The target is nucleotide-binding protein A2cp1_0112 from Anaeromyxobacter dehalogenans.

Target sequence: MPSFDVVSEVDLMEVENAFNQARKEIAQRFDFKGTHTELERDKEQNVLIRAGSEGRAEAALQVLMEKLAKRGVALESLDPQKLEPASGGHVRQLVKLKRGLKIEDARKIVAKVKESGIKVQAAIQGEAVRVTGKKRDDLQAAIHAIRAAAFPIPLQFQNFRD

Starting antibody Fv: VH: QVQLVQSGAEVKKPGASVKVSCKASGYPFLLFFMHWVRQAPGQGLEWMGRILPAFGKTKYAPRLQDRVTMTRDTSTSTVYMELSSLRSEDTAVYYCARLTIDGPNLERLRDYWGQGTTVTVSS VL: DVVMTQSPLSLPVTLGQPASISCKSSQSVQDVDGDNFLNWFQQRPGQSPRRLIYKASNRDSGVPDRFSGSGSGTDFTLKISRVEAEDVGVYYCMQVLSTPYTFGQGTRLEIK

Here is the predicted structure of the unmutated complex.
Amino acid sequence: MPSFDVVSEVDLMEVENAFNQARKEIAQRFDFKGTHTELERDKEQNVLIRAGSEGRAEAALQVLMEKLAKRGVALESLDPQKLEPASGGHVRQLVKLKRGLKIEDARKIVAKVKESGIKVQAAIQGEAVRVTGKKRDDLQAAIHAIRAAAFPIPLQFQNFRD
Amino acid sequence: QVQLVQSGAEVKKPGASVKVSCKASGYPFLLFFMHWVRQAPGQGLEWMGRILPAFGKTKYAPRLQDRVTMTRDTSTSTVYMELSSLRSEDTAVYYCARLTIDGPNLERLRDYWGQGTTVTVSS
Amino acid sequence: DVVMTQSPLSLPVTLGQPASISCKSSQSVQDVDGDNFLNWFQQRPGQSPRRLIYKASNRDSGVPDRFSGSGSGTDFTLKISRVEAEDVGVYYCMQVLSTPYTFGQGTRLEIK
């Protein structure tokens, strides 16, 4: 039966490039120079902002967002966490990178497909939702329904099969 | 050129709500915090809160937290500030402002203010 | 909340003479890197506010060099070296170190 997958993928190379550009601007820009404003990547590819104040962390986040947007990375792929105090009067902010569908988001997509009444079946497959149907027109209708729902995460439709 | 255009003046009765809009143009709307600041007649400025349009995340002044709600519509590049349970003390000019808290003298980091929206609360 | 206290609240000045406005905070607005998160704003009659100074001493683009800011920690000063007629208005300091951001009461500058 024809099928496709709904996934949430991020171009990790473009994220790394934007991150390096943001670090370079922060290192060179007058208002950051000589400060402890830093961006790090963790092993899960998230970004950690460290700064001397809330205002400084906000400025660093803005620089990161500008570089990501310029490189075509959807801002929906970011999930900035609550800004938290850190030792020595510093602040930190984790900026999570949304990739792969979490079970909660996958369930919302399945529910939306079911509510549409389109003759397709949607099932959670790991970090994706597989949509299966008899007719290609029904698959296209499902894609349109998912897009119209405007989920607050970046979605791609791929892995089409007959 | 950056513009912040606010909705028109409003007259409200105590206990009502008001929702002021601020339409942004001329810059990447999603990337910059939008702040709301109010000014009672003959009084100083009071910071009310801010929203980051890309994510809809907000921070409110604690004195107003129970009564203020800030939202945005990304399709129209518009932020909204709603203040509920209005009192006569809420009579003020309400400003939206794209403020940068820190940064060099660059066009993208300058502040820009809306023209202000007068809200009058009277019985 | 960080309380910002300005003095004087009213400042009549003769044209061409200097003016000085004090701003004091109830706690330090200096971050761990030594930057002072204190901004100055001008509000001309009938207009929206305009930022003049950021981080205590840095003039915004287009702000005349007769305006200067100084101070650190809890004590800050805005100076106008030679007051001009266009400087009439209300001046506010604002701490921007941490939310809630807070303004001073304002200093009304008038020409004698």

All structures and binding effects here were predicted by computer, not measured.

With light-chain Ser98→Tyr (numbering is sequential along each chain), recognition of the target was predicted to deteriorate sharply. This CDR-L3 serine had only grazed target Glu54, and the tyrosine variant could not be placed reliably on the target. A large ring may not have fit where the small side chain sat. The starting design remained the baseline.

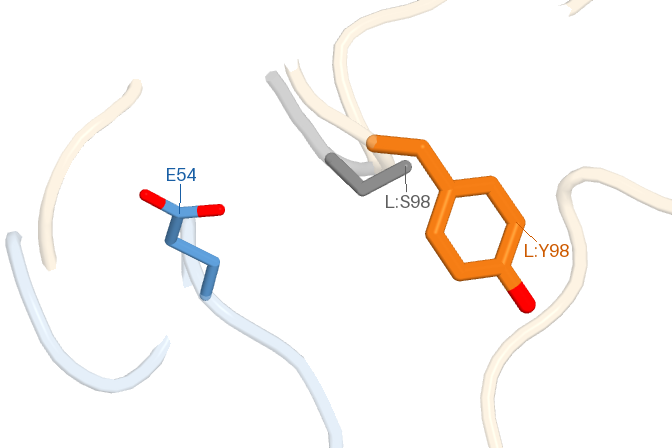
Light-chain Ser98→Tyr near target Glu54, overlaid on the baseline pose, with the old side chain gray, the new one orange and the target blue. The close-ups each come from a single predicted structure, whose polar contacts are dashed; the description keeps to bonds found in a majority of the models.

Heavy-chain Gly103→Ile had a predicted consequence for complex formation: a loss. The CDR-H3 glycine had made glancing contact with target Asp31, and no dependable complex emerged with isoleucine. Glycine permits close approaches and backbone angles that a β-branched residue resists, and either could have mattered here. The mutation was dropped.

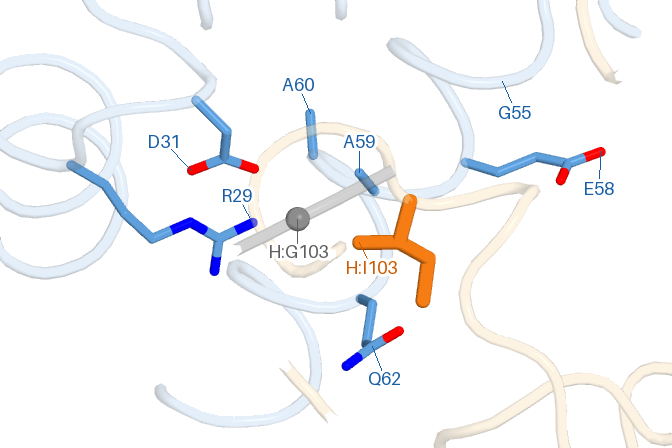
Heavy-chain Gly103→Ile overlaid on the baseline pose, near target Arg29, Asp31, Gly55 and Ala59.

When the binder took on heavy-chain Pro104→Tyr and light-chain Thr99→Arg, its modelled engagement was impaired. In CDR-H3, the proline had rested against target Arg29 and Asp31, while the CDR-L3 threonine had hydrogen-bonded to target Glu54 through both backbone and side chain. Arginine might look like a natural partner for that glutamate, but the variant's binding geometry was too uncertain to show any new pairing. Neither mutation could be blamed individually, and neither was kept.

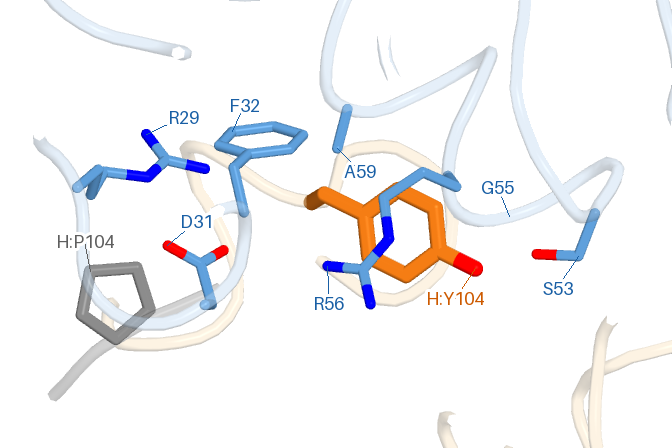
Heavy-chain Pro104→Tyr overlaid on the baseline pose, near target Arg29, Asp31, Phe32 and Arg56.

Once heavy-chain Phe55→Tyr was made, predicted recognition deteriorated greatly. This CDR-H2 phenylalanine had lain against target Met65, Leu78 and Pro80, a hydrophobic patch spanning a helix and a strand. Tyrosine adds only a hydroxyl, yet the variant had no trustworthy placement. A plausible reading is that the patch offered the hydroxyl too little room, or no hydrogen bond to repay the loss of its water. Phenylalanine stayed.

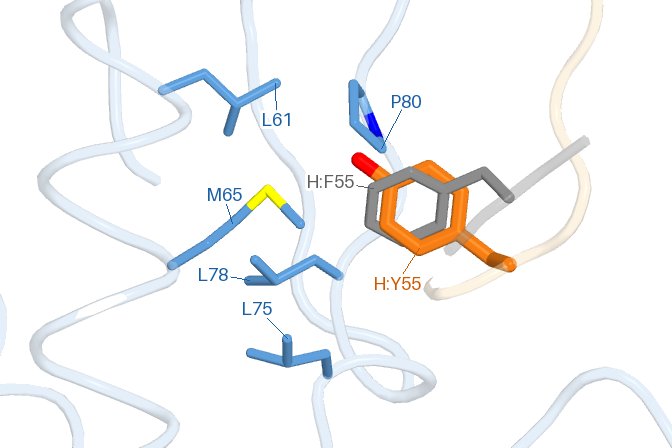
Heavy-chain Phe55→Tyr beside target Leu61, Met65, Leu75, Leu78 and Pro80.

For heavy-chain Arg108→Asn, the computed effect on complex formation was a gain. The CDR-H3 arginine had formed salt bridges with target Glu25 and Glu66, but it also sat near the positive charge of target Arg29. Asparagine made no lasting contact. Elsewhere, light-chain Asp31 gained packing against target Ser53, and heavy-chain Pro104 lost its contact with target Asp31. In this background, the salt bridges may not have repaid the repulsion and the cost of holding a long side chain in place. This variant became the baseline.

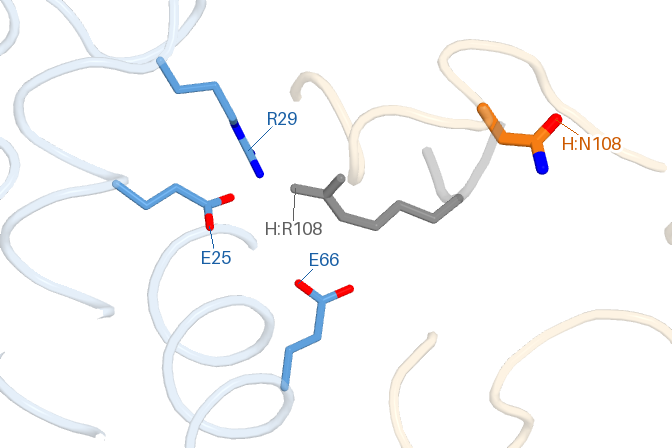
Heavy-chain Arg108→Asn with target Glu25, Arg29 and Glu66.

With light-chain Val32→Tyr in the binder, engagement was expected to be impaired. The CDR-L1 valine had nestled against target loop residues Gly52, Gly89 and His90, the latter pair at the start of a strand. Tyrosine kept His90 but traded the others for target His36 and Gly88. Added packing of heavy-chain Arg50 against target Glu58, and of heavy-chain Pro104 against target Asp31, did not compensate. Glycines expose their backbone to close approach, which probably suited the compact valine, and it was retained.

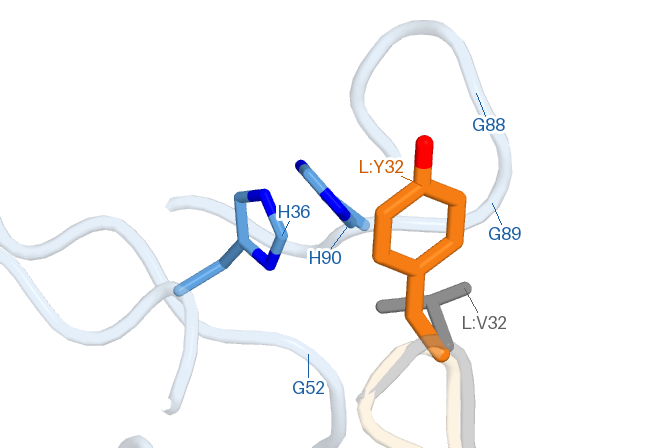
Light-chain Val32→Tyr among target His36, Gly52, Gly88, Gly89 and His90.

After heavy-chain Asp111→Ala, predicted recognition continued essentially unaltered. Neither residue at this CDR-H3 position held a contact with the target, although heavy-chain Pro104 picked up packing against target Arg29. Removing the negative charge offered no evident advantage in this background, and the baseline did not change.

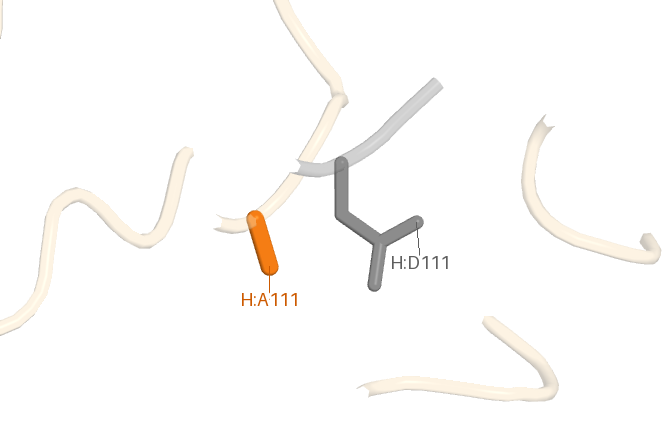
Heavy-chain Asp111→Ala, with no target residue near enough to draw.

Heavy-chain Asn108→Arg together with heavy-chain Asp111→Ala brought a predicted gain in complex formation. The restored arginine again bridged to target Glu25 and Glu66, with the like charges of target Arg29 and Lys67 nearby. The alanine stayed out of contact, and light-chain Thr99 lost its backbone hydrogen bond to target Glu54.

Arginine had thus ranked below asparagine when heavy-chain position 111 was aspartate, but above it when that position was alanine. Perhaps the aspartate competed for the arginine or altered the loop's shape, though the target contacts did not establish a reason. Both mutations went into the baseline, which now differed from the start only by heavy-chain Ala111.

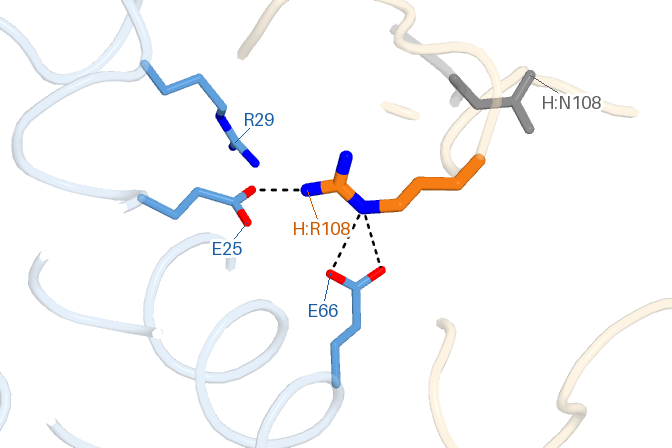
Heavy-chain Asn108→Arg near target Glu25, Arg29 and Glu66, with the previous binder overlaid on the new pose.

When the binder acquired light-chain Asp33→Lys, its computed engagement weakened. The CDR-L1 aspartate had packed against target Thr35 and His36 and hydrogen-bonded to the histidine's backbone and side chain. Lysine kept the Thr35 contact but bonded instead to the backbone of target Phe30 and Asp31, bringing its charge close to target Arg56. Light-chain Asp31 gained a salt bridge to that arginine, while light-chain Val32 lost its hold on target Gly52, Gly89 and His90. The charge reversal seemed to unseat a well-matched loop, and it was discarded.

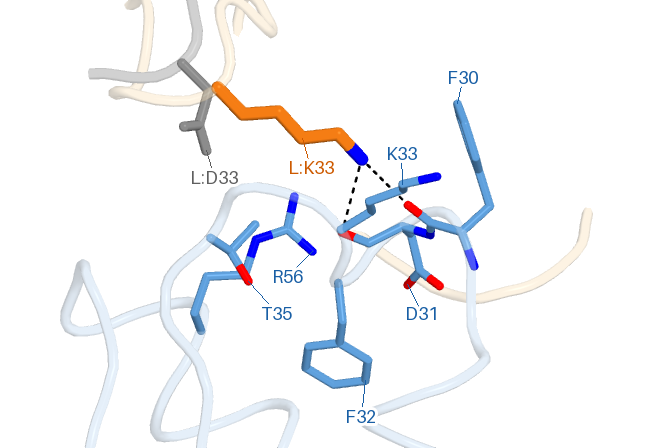
Light-chain Asp33→Lys near target Phe30, Asp31, Thr35 and Arg56, with the previous binder overlaid on the new pose.

With heavy-chain Lys57→Leu and light-chain Thr99→Tyr, recognition was predicted to stay about the same. The CDR-H2 lysine had only skimmed target Pro80 and Gln81 in this baseline, whereas leucine packed against the proline. Tyrosine exchanged the threonine's hydrogen bond to target Glu54 for one to target Glu58 and lay against both glutamates. Heavy-chain Gly103 gained a backbone hydrogen bond to target Asp31, but heavy-chain Arg50 lost its salt bridge to target Glu54. Gains and losses may have cancelled, and the pair was not carried forward.

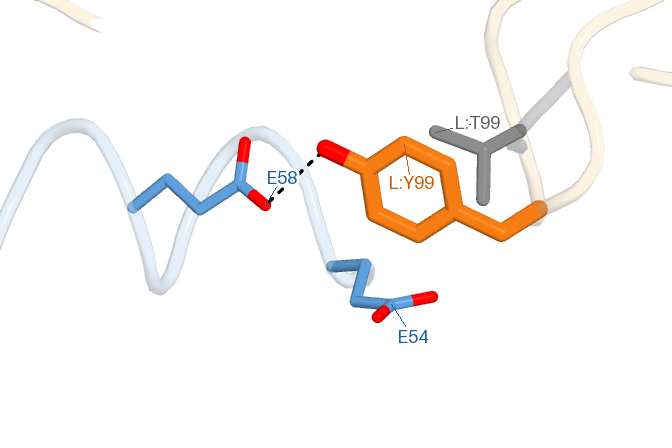
Light-chain Thr99→Tyr beside target Glu54 and Glu58.

For heavy-chain Asp102→Phe, the modelled consequence for complex formation was a large gain. The CDR-H3 aspartate had formed a salt bridge with target Arg56. Phenylalanine instead spread across target Gly55, Arg56 and Ala59 on a helix. Heavy-chain Gly103 gained a backbone hydrogen bond to target Asp31, while heavy-chain Leu52 lost contact with target Met65.

Glycine and alanine a turn apart leave a shallow surface where a ring can lie, and arginine offers a packing face as well as a charge. Covering that surface was probably worth more than the salt bridge, especially as light-chain Asp35 still paired with target Arg56. The phenylalanine joined the baseline.

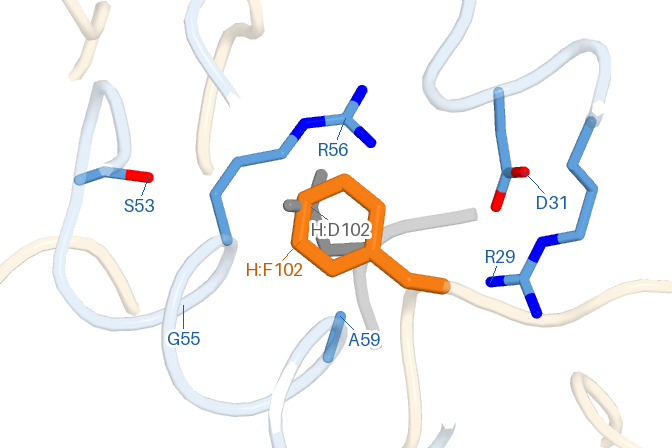
Heavy-chain Asp102→Phe with target Asp31, Gly55, Arg56 and Ala59.

When the binder took on heavy-chain Phe33→His, its predicted engagement was preserved. Both rings at this CDR-H1 position leaned on target Glu58, and the more polar histidine added no hydrogen bond. A flat side chain of either kind appeared sufficient, and the baseline kept phenylalanine.

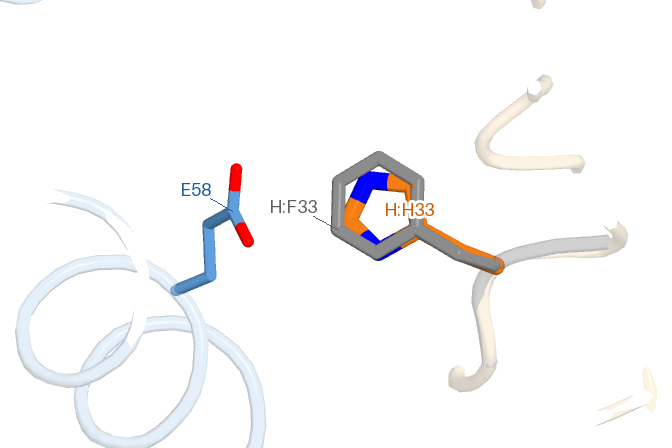
Heavy-chain Phe33→His next to target Glu58.

Following heavy-chain Arg108→Tyr, computed recognition held roughly steady. In this baseline the arginine's salt bridge was to target Glu66, and tyrosine replaced it with a hydrogen bond and packing against the same residue. A neutral donor apparently served as well as the charged one. Arginine remained in place.

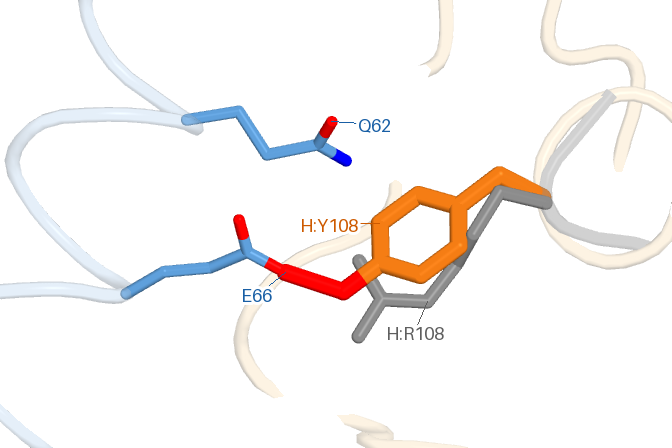
Heavy-chain Arg108→Tyr beside target Gln62 and Glu66.

Heavy-chain Leu31→Phe made no appreciable difference to predicted complex formation. The CDR-H1 leucine had touched target Met65 and Glu66 while its backbone hydrogen-bonded to target Gln62. Phenylalanine reached across target Gln62, Met65, Glu66, Ala69 and Leu75 but lacked that bond. The wider coverage may simply have offset the loss, and the mutation was not adopted.

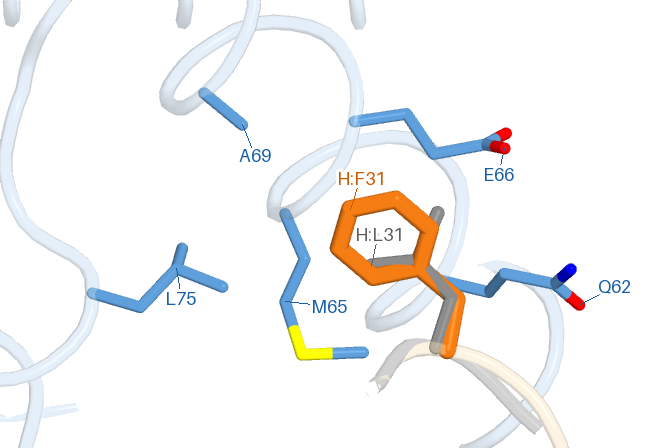
Heavy-chain Leu31→Phe with target Gln62, Met65, Glu66, Ala69 and Leu75.

With heavy-chain Lys57→Met, the binder was expected to retain about the same engagement. Lysine now rested against target Pro80, and methionine did likewise. This suggested that the hydrocarbon portion supplied the contact and the charge added little. The baseline stood.

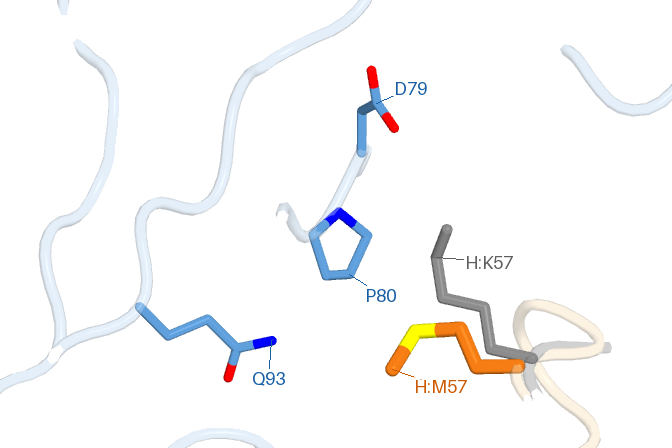
Heavy-chain Lys57→Met near target Asp79, Pro80 and Gln93.

Once heavy-chain Leu52→Tyr was made, modelled recognition continued much as before. This CDR-H2 leucine no longer held a target contact, and tyrosine reached target Met65. The contacts did not explain why the added packing brought no benefit. Leucine was kept.

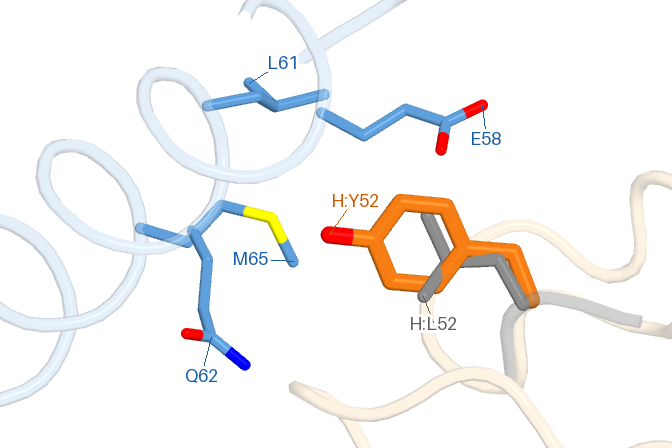
Heavy-chain Leu52→Tyr near target Glu58, Leu61, Gln62 and Met65.

For heavy-chain Phe32→Leu, the prediction for complex formation was no real difference. The CDR-H1 phenylalanine had only brushed target Gln62, and leucine settled more fully against it. Packing on a polar side chain there was presumably worth little, and the baseline was unchanged.

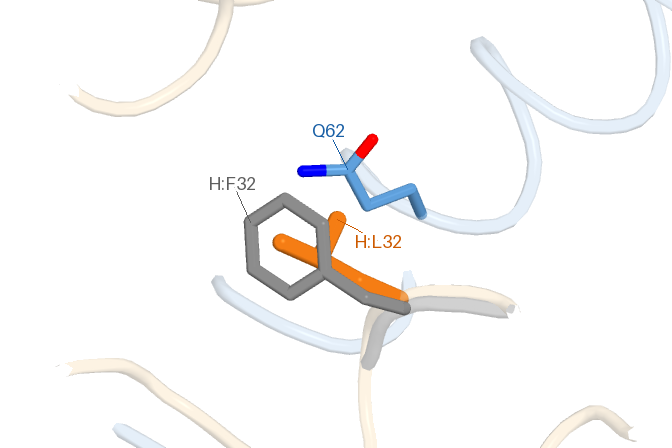
Heavy-chain Phe32→Leu beside target Gln62.

The best design overall carried heavy-chain Asp102→Phe and Asp111→Ala, with heavy-chain Arg108 as it had been at the start. Its predicted binding ranked far above that of the starting design, and its interface was modelled with confidence.

Final sequence: VH: QVQLVQSGAEVKKPGASVKVSCKASGYPFLLFFMHWVRQAPGQGLEWMGRILPAFGKTKYAPRLQDRVTMTRDTSTSTVYMELSSLRSEDTAVYYCARLTIFGPNLERLRAYWGQGTTVTVSS VL: DVVMTQSPLSLPVTLGQPASISCKSSQSVQDVDGDNFLNWFQQRPGQSPRRLIYKASNRDSGVPDRFSGSGSGTDFTLKISRVEAEDVGVYYCMQVLSTPYTFGQGTRLEIK

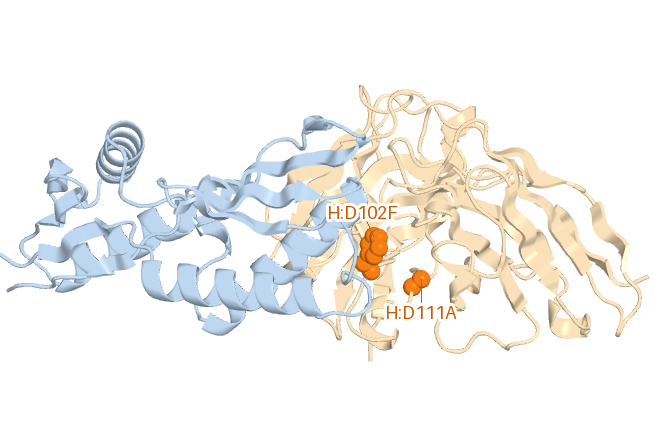
The whole final complex, with the target pale blue, the binder pale orange and the side chains that differ from the start as orange spheres.

Taken together, the predictions favored nonpolar rings at heavy-chain Phe102, over target Gly55, Arg56 and Ala59, and at heavy-chain Phe55, on target Met65, Leu78 and Pro80. They favored small or compact residues at heavy-chain Gly103, light-chain Ser98 and light-chain Val32, and a hydrogen-bonding acid at light-chain Asp33, facing target His36. The final model also paired heavy-chain Arg50 with target Glu54 and Glu58, heavy-chain Lys59 with target Glu54, and light-chain Asp35 with target Arg56, although no variant tested those binder positions. Heavy-chain Arg108 was favored over asparagine only alongside heavy-chain Ala111, where tyrosine did about as well.

Heavy-chain positions 31, 32, 33, 52 and 57 tolerated the substitutions tried without predicted benefit. The changes to avoid, by these predictions, were a hydroxyl on heavy-chain Phe55, bulk at the compact positions, a positive charge at light-chain position 33, and the combination of heavy-chain Tyr104 with light-chain Arg99.